# Side-chain substitutions in a nanobody directed at YbeY

The target was endoribonuclease YbeY from an Omnitrophica bacterium: MGIMTVQITNAQREAPVSTARMTRLARRAVRRLGMREPGRLAITFIGQHRLRALNRRFLRRDLPTDVLSFRYDDEPIVGDILIAPAQARAYARRHGIPYAEELARYLVHGLLHWLGHLDSTPQQRRNMRQREDDLLAACGVLTSRDRRQGTGDKRTRKNPLSPVSRLLSQECD

Starting nanobody, numbered sequentially along the chain: EVQLVESGGGLVQTGDSLRLSCAASGSTFNVLYEAWFRQAPGKQRELVARVGVSGLTNYADFAKVRFTISRDTAKQTVYLQMSSLRPEDTAVYYCAVRQLSGTYWGQGTQVTVSS

Co-folded model of the target and the binder:
């Protein structure tokens, strides 16, 4: 023990989720990101309406809701990442992206947000996308060959559904 | 403000069951999670089980098979059912409730499992 433990739960039926595949991705990403603090991070795939309700209730952002991250810096660290697969599926369909790839991006996006990476400004959004691409490639989801095929010449179809959704740490008053 | 009162701890034998209770009083609006933690002497506090912001339960690996967290919303009470107890489960068990303002902790209840 002594490293971040990640648990994956599928709590929705709106879109298919392989929890085995998502668990492998999450553990590889945690390792690549150097997340070595002891703690427990729950990653939950939930229905889009439940996620939207949580966004309204706990966060002030009035954006379409696809990924929420909550970090609780108690001892030990506890965290939640909540993902709406239906949103990933809908975005993937609209933009001609494989659903499995988009869902993997949502998971990695949630991890990056949980670590404090922001995407509120255009520059931050570009930086976030680059980090997502690099991490997905390192975890075997995207390859240089896929990028070189140039299928995204209408490249303006970046994922705009990644709101900054995070509670700031409730560290010592 | 939220006040938490744990009960149900005690001395038991290996293999026994116990049910811990955590009664909450005060305002429980906007709860992000309800949880049980434990701390053995000389060790860091660790999560046992929680009901997260989604309403779903999460368990530590040692607890997945033997422990069950549950909630009675009408009574504002969170339970930890522990079965097949082992000496390694000996610890002070703490109830915790997380709101946006911070985490509220109970005083803890001792569970001691003899061989």
């Amino acid at each position: 023990m002594g490293i971040m433990t990640v648990q994956i739960t599928n709590a929705q039926r709106e879109a298919p989720v392989s929890t085995a595949r998502m668990t492998r991705l999450a553990r590889r990403a945690v390792r690549r990101l150097g997340m070595r603090e002891p703690g427990r991070l729950a990653i939950t795939f939930i229905g889009q309406h439940r996620l939207r309700a949580l966004n309204r209730r706990f966060l002030r952002r009035d954006l379409p809701t696809d990924v929420l991250s909550f970090r609780y810096d108690d001892e030990p660290i506890v965290g939640d990442i909540l993902i709406a697969p239906a949103q990933a599926r809908a975005y993937a369909r609209r933009h001609g992206i494989p659903y499995a790839e988009e869902l993997a991006r949502y998971l990695v996006h949630g991890l990056l947000h949980w670590l404090g990476h922001l995407d509120s400004t255009p520059q931050q959004r570009r930086n976030m996308r680059q980090r997502e691409d690099d991490l997905l490639a390192a975890c075997g989801v995207l390859t240089s060959r896929d990028r070189r095929q140039g299928t995204g010449d209408k490249r303006t179809r970046k994922n705009p559904l990644s709101p900054v959704s995070r509670l700031l740490s409730q560290e010592c008053d | 403000e939220v006040q938490l009162v744990e009960s149900g701890g005690g001395l038991v034998q290996t293999g026994d069951s116990l049910r811990l209770s955590c009664a909450a009083s005060g305002s429980t609006f906007n709860v992000l999670y309800e949880a049980w933690f434990r701390q053995a002497p000389g060790k860091q506090r660790e999560l046992v089980a929680r009901v997260g912001v989604s309403g779903l339960t999460n368990y530590a690996d040692f607890a997945k098979v033997r422990f069950t967290i549950s909630r009675d919303t009408a009574k504002q009470t969170v339970y930890l059912q522990m079965s097949s107890l082992r000496p390694e489960d000996t610890a002070v068990y703490y109830c915790a409730v997380r709101q946006l303002s911070g985490t509220y902790w109970g005083q803890g209840t001792q569970v001691t499992v003899s061989s």

All structures and binding outcomes described here were predicted by computation, not measured.

Step 1. Val53Phe and Leu56Ile, both in the nanobody's CDR2, were together expected to hurt binding severely. In the parent (the best design so far), Val53 rested against the target's Leu54, Phe58 and Leu82, and Leu56 against its Thr9 and Ala11. The variant had no reliable docked structure. A phenyl ring may have been too large for the valine's hydrophobic site, although the isoleucine could also have contributed.

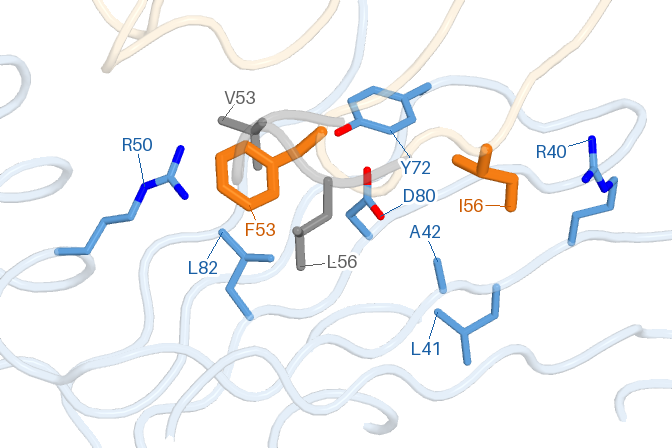
Val53Phe and Leu56Ile, with old side chains in gray, new ones in orange and target residues, including Arg50, Asp80 and Leu82, in blue. Only one of the repeated predictions is pictured each time, with dashes for its possible hydrogen bonds; the text follows the consensus of the predictions, so the two can differ.

Step 2. The CDR3 pair Arg98Ser and Thr103Lys performed about as well as the parent in silico and was not adopted. Arg98 had lain against target Tyr72 and formed a salt bridge with Asp74, which also hydrogen-bonded to Thr103. Ser98 instead made a hydrogen bond to target Gln170, while Lys103 leaned on Glu75. Binder Tyr33 gained a hydrogen bond to Glu75, and binder Leu47 left target Arg40. The new contacts apparently offset those lost.

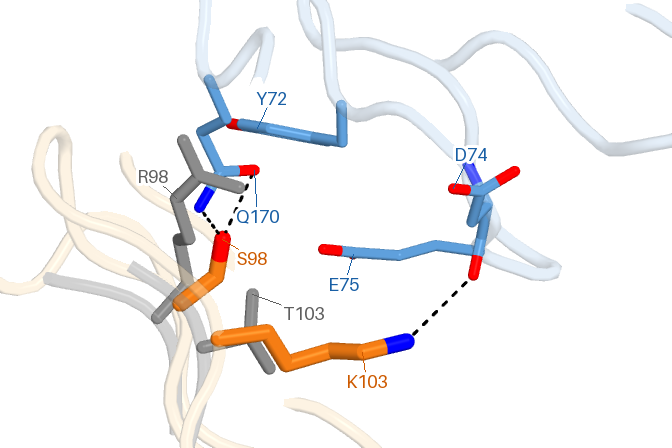
Arg98Ser and Thr103Lys with target Tyr72, Asp74, Glu75 and Gln170.

Step 3. Tyr33Ile in CDR1 with Tyr59Asp in CDR2 was expected to make little difference, and the parent was retained. Isoleucine preserved the tyrosine's contact with target Tyr72, although binder Leu32 lost its own. Position 59 remained peripheral, grazing target Gln7 before and Arg40 afterward. An aliphatic side chain thus seemed acceptable at position 33.

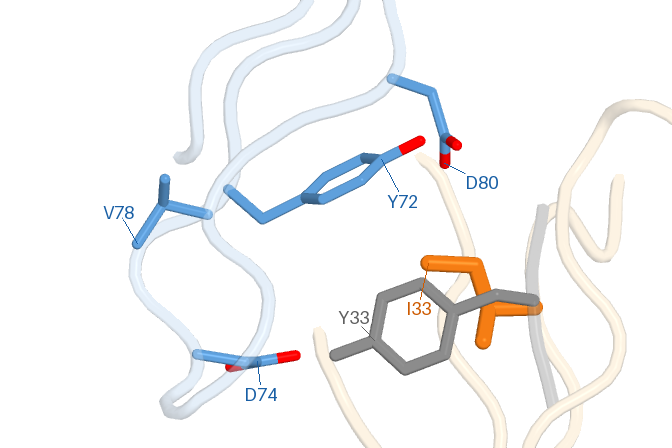
Tyr33Ile with target Tyr72, Asp74 and Asp80.

Step 4. With Arg98Asp and Leu100Lys in CDR3, the design underperformed badly in silico, and its placement on the target became uncertain. The parent's Arg98 had paired with target Asp74, and its Leu100 had covered Phe58. Putting a carboxylate near Asp74 and a charge against a hydrophobic ring were both plausible penalties.

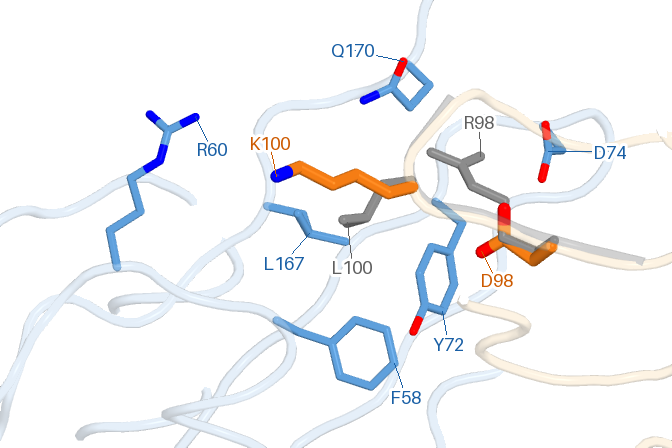
Arg98Asp and Leu100Lys, overlaid on the parent's pose, with target Phe58, Tyr72 and Asp74.

Step 5. A large loss of affinity was expected from Val53Asn with Leu100Pro. Both original side chains had touched target Phe58, and no dependable complex emerged without them. Asparagine would bring a polar amide to a nonpolar patch, while proline would shorten the side chain and constrain CDR3. Either could have been responsible.

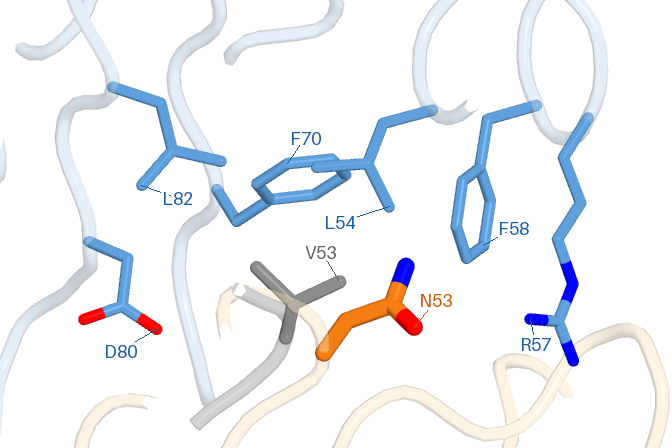
Val53Asn with target Leu54, Phe58 and Leu82.

Step 6. Leu56Val with Thr103Leu outperformed the parent in silico by a wide margin, and this variant became the new parent. The shorter Val56 still met Thr9 on a target strand but no longer reached Ala11. Leu103 gave up the threonine's hydrogen bond to target Asp74 without finding a lasting partner, and binder Val53 lost touch with target Leu82. These contacts did not explain the gain, and neither substitution could be credited alone.

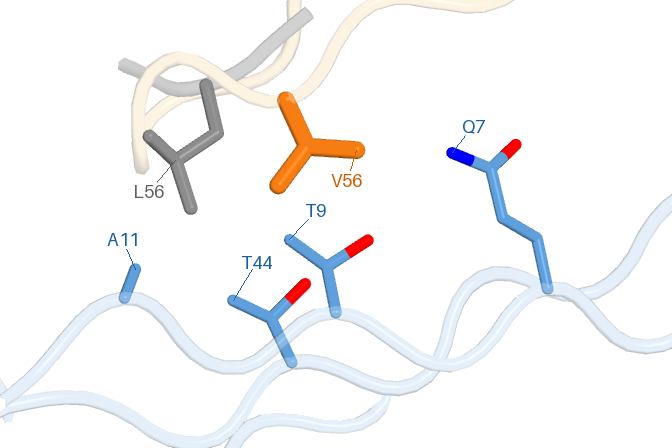
Leu56Val with target Gln7, Thr9, Ala11 and Thr44.

Step 7. Introducing Leu32Phe in CDR1 and Val53Trp in CDR2 was expected to hurt greatly. Leu32 had lain against the target's aromatic cluster of Phe58, Phe70 and Tyr72, whereas Phe32 missed Tyr72. Trp53 kept the valine's contact with target Leu54 and extended to Arg50 on the same helix. The larger rings may have prevented the two loops from seating closely.

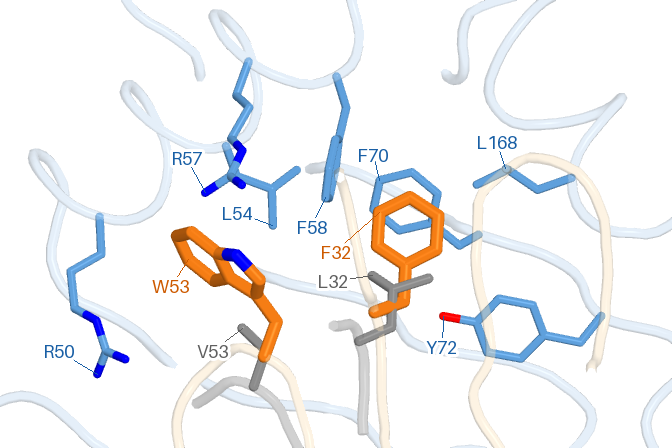
Leu32Phe and Val53Trp with target Arg50, Leu54, Phe58, Phe70 and Tyr72.

Step 8. The variant carrying Leu32Ser and Leu103Val underperformed markedly in silico. Ser32 stayed near target Phe70 and Tyr72, even hydrogen-bonding to the latter, but lost Phe58. Val103, unlike the leucine, settled against target Glu75, to which binder Tyr33 gained a hydrogen bond. These additions probably could not repay the loss of hydrophobic cover over the aromatic cluster.

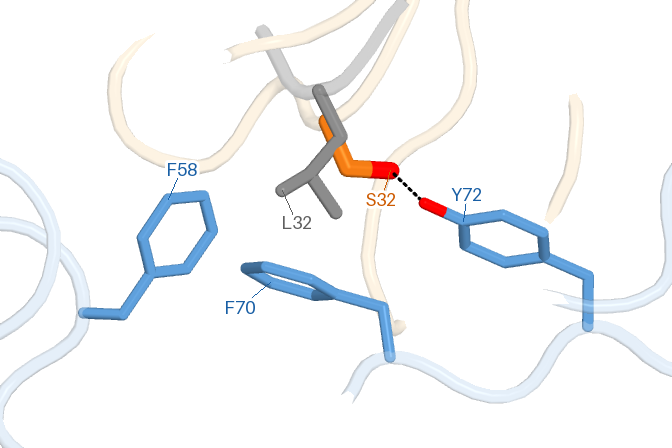
Leu32Ser with target Phe58, Phe70 and Tyr72.

Step 9. Tyr33Arg and Thr57Leu were expected to do substantial harm, and no trustworthy binding mode was found. Tyr33 had rested on target Tyr72 and Ile77, while Thr57, in CDR2, had only brushed Gln7. Position 33 was therefore the likelier source of trouble. Since isoleucine had been tolerated there, the site may have preferred a largely nonpolar side chain to a charged one.

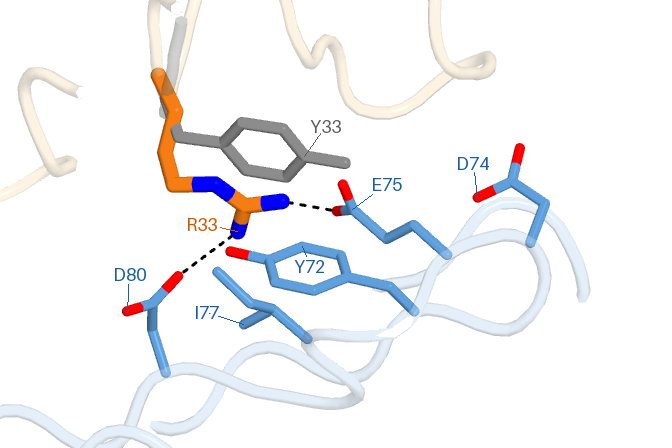
Tyr33Arg with target Tyr72, Asp74, Glu75 and Ile77.

Step 10. Leu32Phe returned, now with Leu103Thr, and the pair underperformed the parent in silico. This time Phe32 reached the same target rings as the leucine, and Thr103 merely skimmed Asp74. Binder Ser54 gained contact with target Ile46, but binder Leu47 and Leu100 lost target Ile77 and Phe58, respectively. The ring may have displaced its neighbors, though the reversal at position 103 may also have been costly.

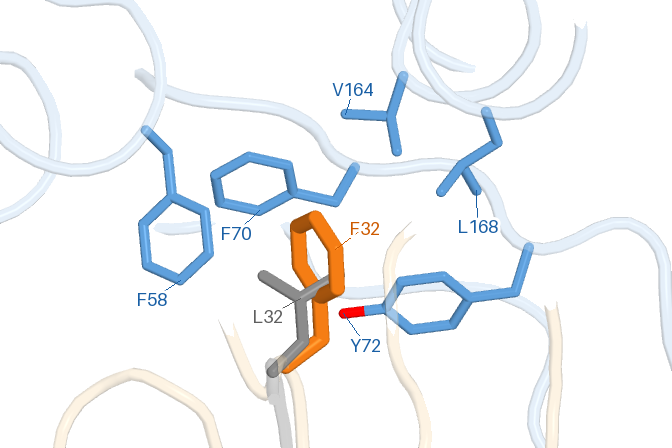
Leu32Phe, with the parent overlaid on the new pose, beside target Phe58, Phe70 and Tyr72.

Step 11. Asn58Arg in CDR2 combined with Arg98Leu was expected to hurt sharply. In the parent, Asn58 had hydrogen-bonded to target Gln7 and Arg98 had lain along Tyr72; the variant could not be docked with confidence. The long, cationic arginine may have fitted poorly near target Gln7 and Arg40, and leucine offered no polar group to the acidic loop beyond Tyr72.

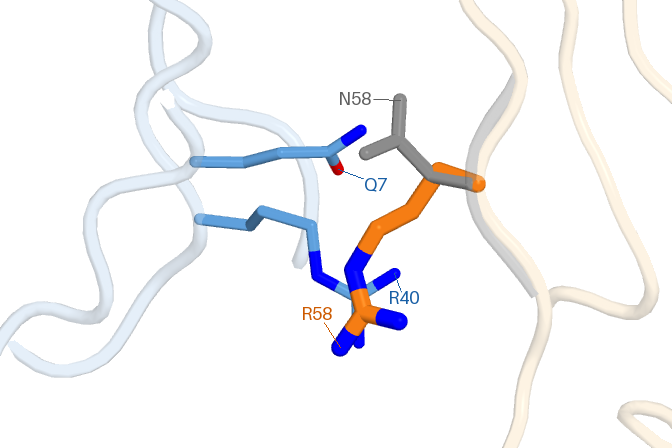
Asn58Arg, overlaid on the parent's pose, with target Gln7 and Arg40.

Step 12. The CDR2 substitutions Ser54Gly and Asn58Gly were expected neither to help nor to hurt appreciably, so the parent stood. Position 54 exchanged faint contacts with target Thr44 and Ile46 for a faint one with Arg50. Gly58 lost the hydrogen bond to target Gln7, while binder Val53 regained target Leu82. Neither original side chain appeared essential.

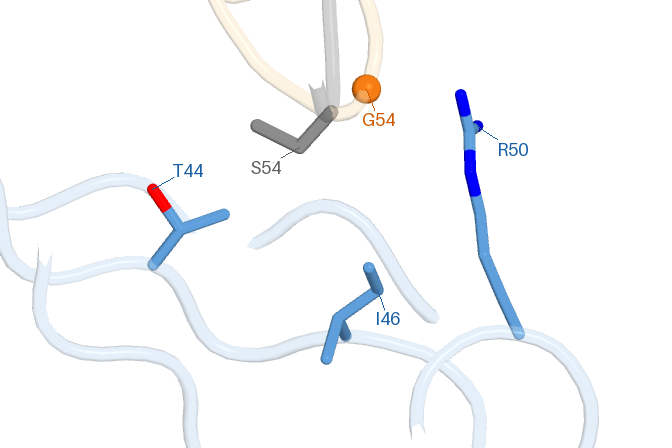
Ser54Gly with target Thr44, Ile46 and Arg50.

Step 13. In silico, Asn30His with Leu103Asn underperformed the parent. Asn30, in CDR1, had rested on target Phe58, and the histidine spread onto Arg57 as well. Asn103 came only into glancing contact with target Asp74. The broader contact did not account for the decline, which may have reflected the loss of Leu103.

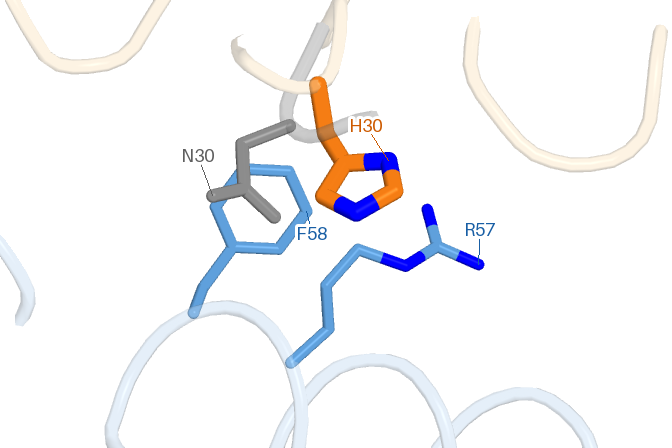
Asn30His with target Arg57 and Phe58.

Step 14. Asn30Trp together with Val53Trp was expected to be highly damaging. The original residues had met the target helix at Phe58 and Leu54, respectively, and the variant had no well-defined position on the target. Crowding by the indole rings was a reasonable inference, consistent with the poor result for Trp53 in step 7.

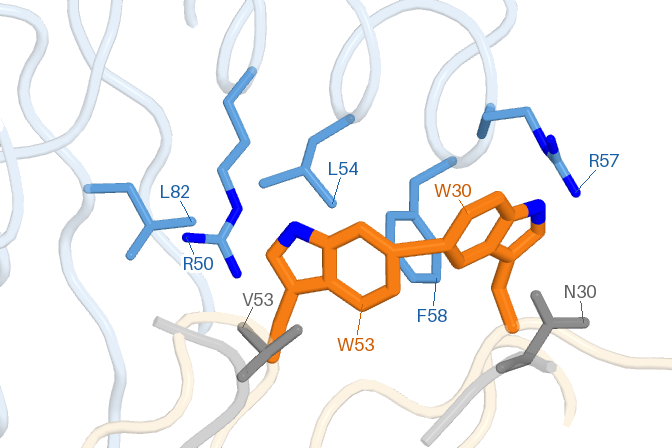
Asn30Trp and Val53Trp with target Arg50, Leu54, Arg57 and Phe58.

Step 15. Pairing Asn30His with Arg98Phe produced a design that underperformed heavily in silico. The parent's contacts at these positions, with target Phe58 and Tyr72, gave way to an unreliable model. His30 had allowed docking in step 13, which cast suspicion on the rigid, nonpolar Phe98 or on the combination.

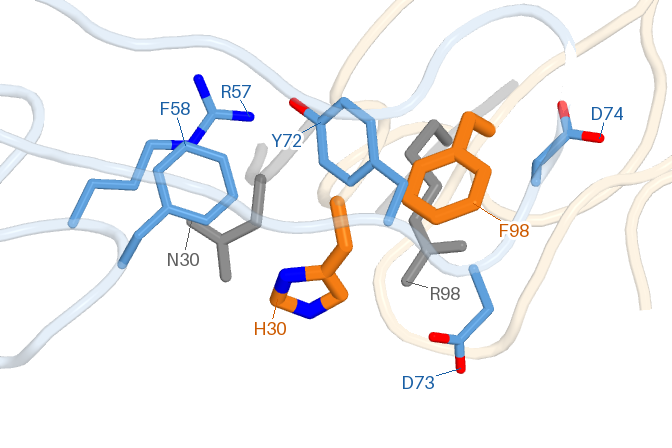
Asn30His and Arg98Phe with target Arg57, Phe58, Tyr72 and Asp74.

Step 16. Arg98Glu and Leu103Arg, both in CDR3, were expected to hurt binding. Glu98 retained the contact with target Tyr72. Arg103, where leucine had no stable partner, lay against target Asp74 and hydrogen-bonded to the backbone of Asp74 and Glu75. Repulsion between Glu98 and this acidic loop, or the removal of Leu103, may have outweighed the new bonds.

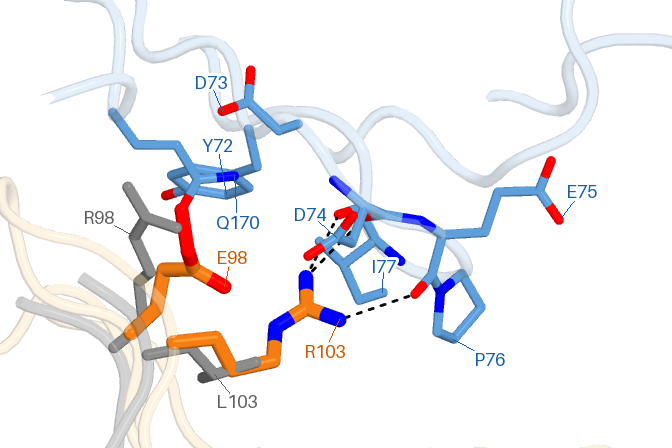
Arg98Glu and Leu103Arg with target Tyr72, Asp74 and Glu75.

Step 17. The parent outperformed the combination of Phe29Leu and Leu103Thr in silico. Phe29, in CDR1, had formed a backbone hydrogen bond with target Arg57, which Leu29 only grazed. Thr103 recovered its original hydrogen bond to target Asp74. The phenylalanine may have helped position its loop, but this was also another loss accompanying the replacement of Leu103.

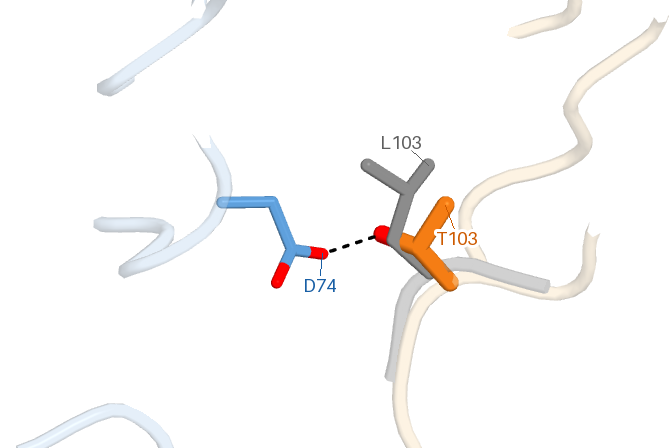
Leu103Thr, with the parent overlaid on the new pose, beside target Asp74.

Step 18. The adjacent CDR1 substitutions Asn30Ser and Val31Thr were expected to help, and both were kept. Ser30 touched target Phe58 more lightly than asparagine had. Thr31 brushed target Arg57 and Phe58, where valine had brushed only Phe58. Small hydroxyl-bearing residues may have suited this edge of the interface, though such light contacts did not establish a cause.

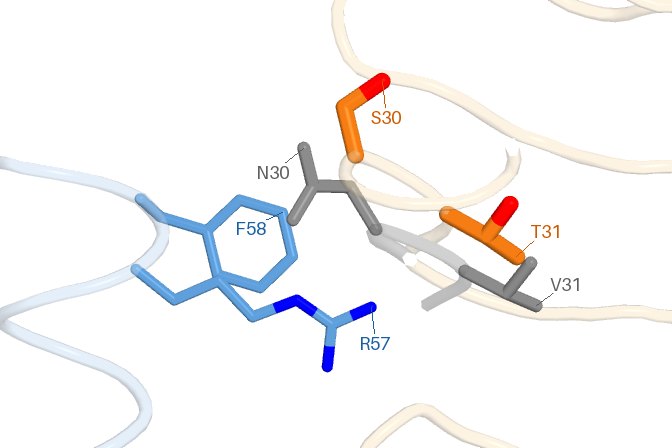
Asn30Ser and Val31Thr with target Arg57 and Phe58.

The step 18 variant, carrying Asn30Ser, Val31Thr, Leu56Val and Thr103Leu, was the best overall. It had a confidently modelled interface and far outperformed the starting nanobody in silico.

Final sequence: EVQLVESGGGLVQTGDSLRLSCAASGSTFSTLYEAWFRQAPGKQRELVARVGVSGVTNYADFAKVRFTISRDTAKQTVYLQMSSLRPEDTAVYYCAVRQLSGLYWGQGTQVTVSS

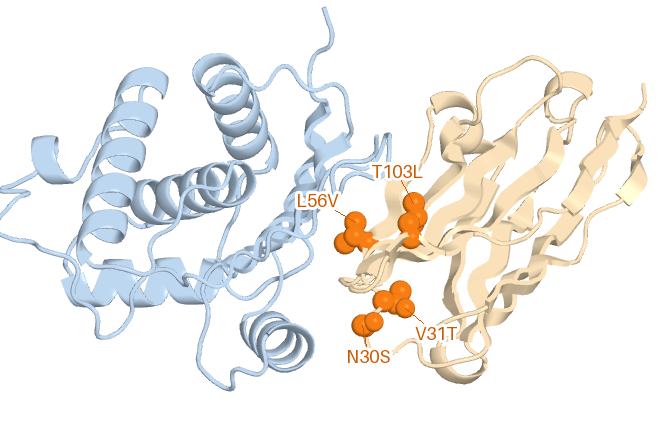
The final complex, with the target in pale blue, the binder in pale orange and side chains differing from the start as orange spheres.

The predictions favored medium-sized aliphatic side chains over the target's hydrophobic surface: binder Leu32 on Phe58, Phe70 and Tyr72, binder Val53 on Leu54 and Phe58, and binder Leu100 on Phe58 and Leu168. Position 33 accepted tyrosine or isoleucine against target Tyr72. In the framework, Phe37 and Leu47 covered target Pro76, with Leu47 also reaching Ile77 and Arg40.

Around this core, binder Arg50 and Arg98 formed salt bridges with target Asp80 and Asp74, respectively, although Arg50 was never varied and Ser98 was tolerated alongside Lys103. The backbones of binder Phe29 and Ser54 hydrogen-bonded to target Arg57 and Arg50. The favored design also had small polar residues at positions 30 and 31, valine at 56 and leucine at 103, which finally rested against target Asp74.

Because substitutions came in pairs, individual preferences remained inferences. The predictions disfavored designs with aromatic or polar replacements at binder positions 32 and 53, large rings at 30, arginine at 33 or 58, acidic or hydrophobic residues at 98, and lysine or proline at 100. They also argued against trading Leu103 for an extra hydrogen bond.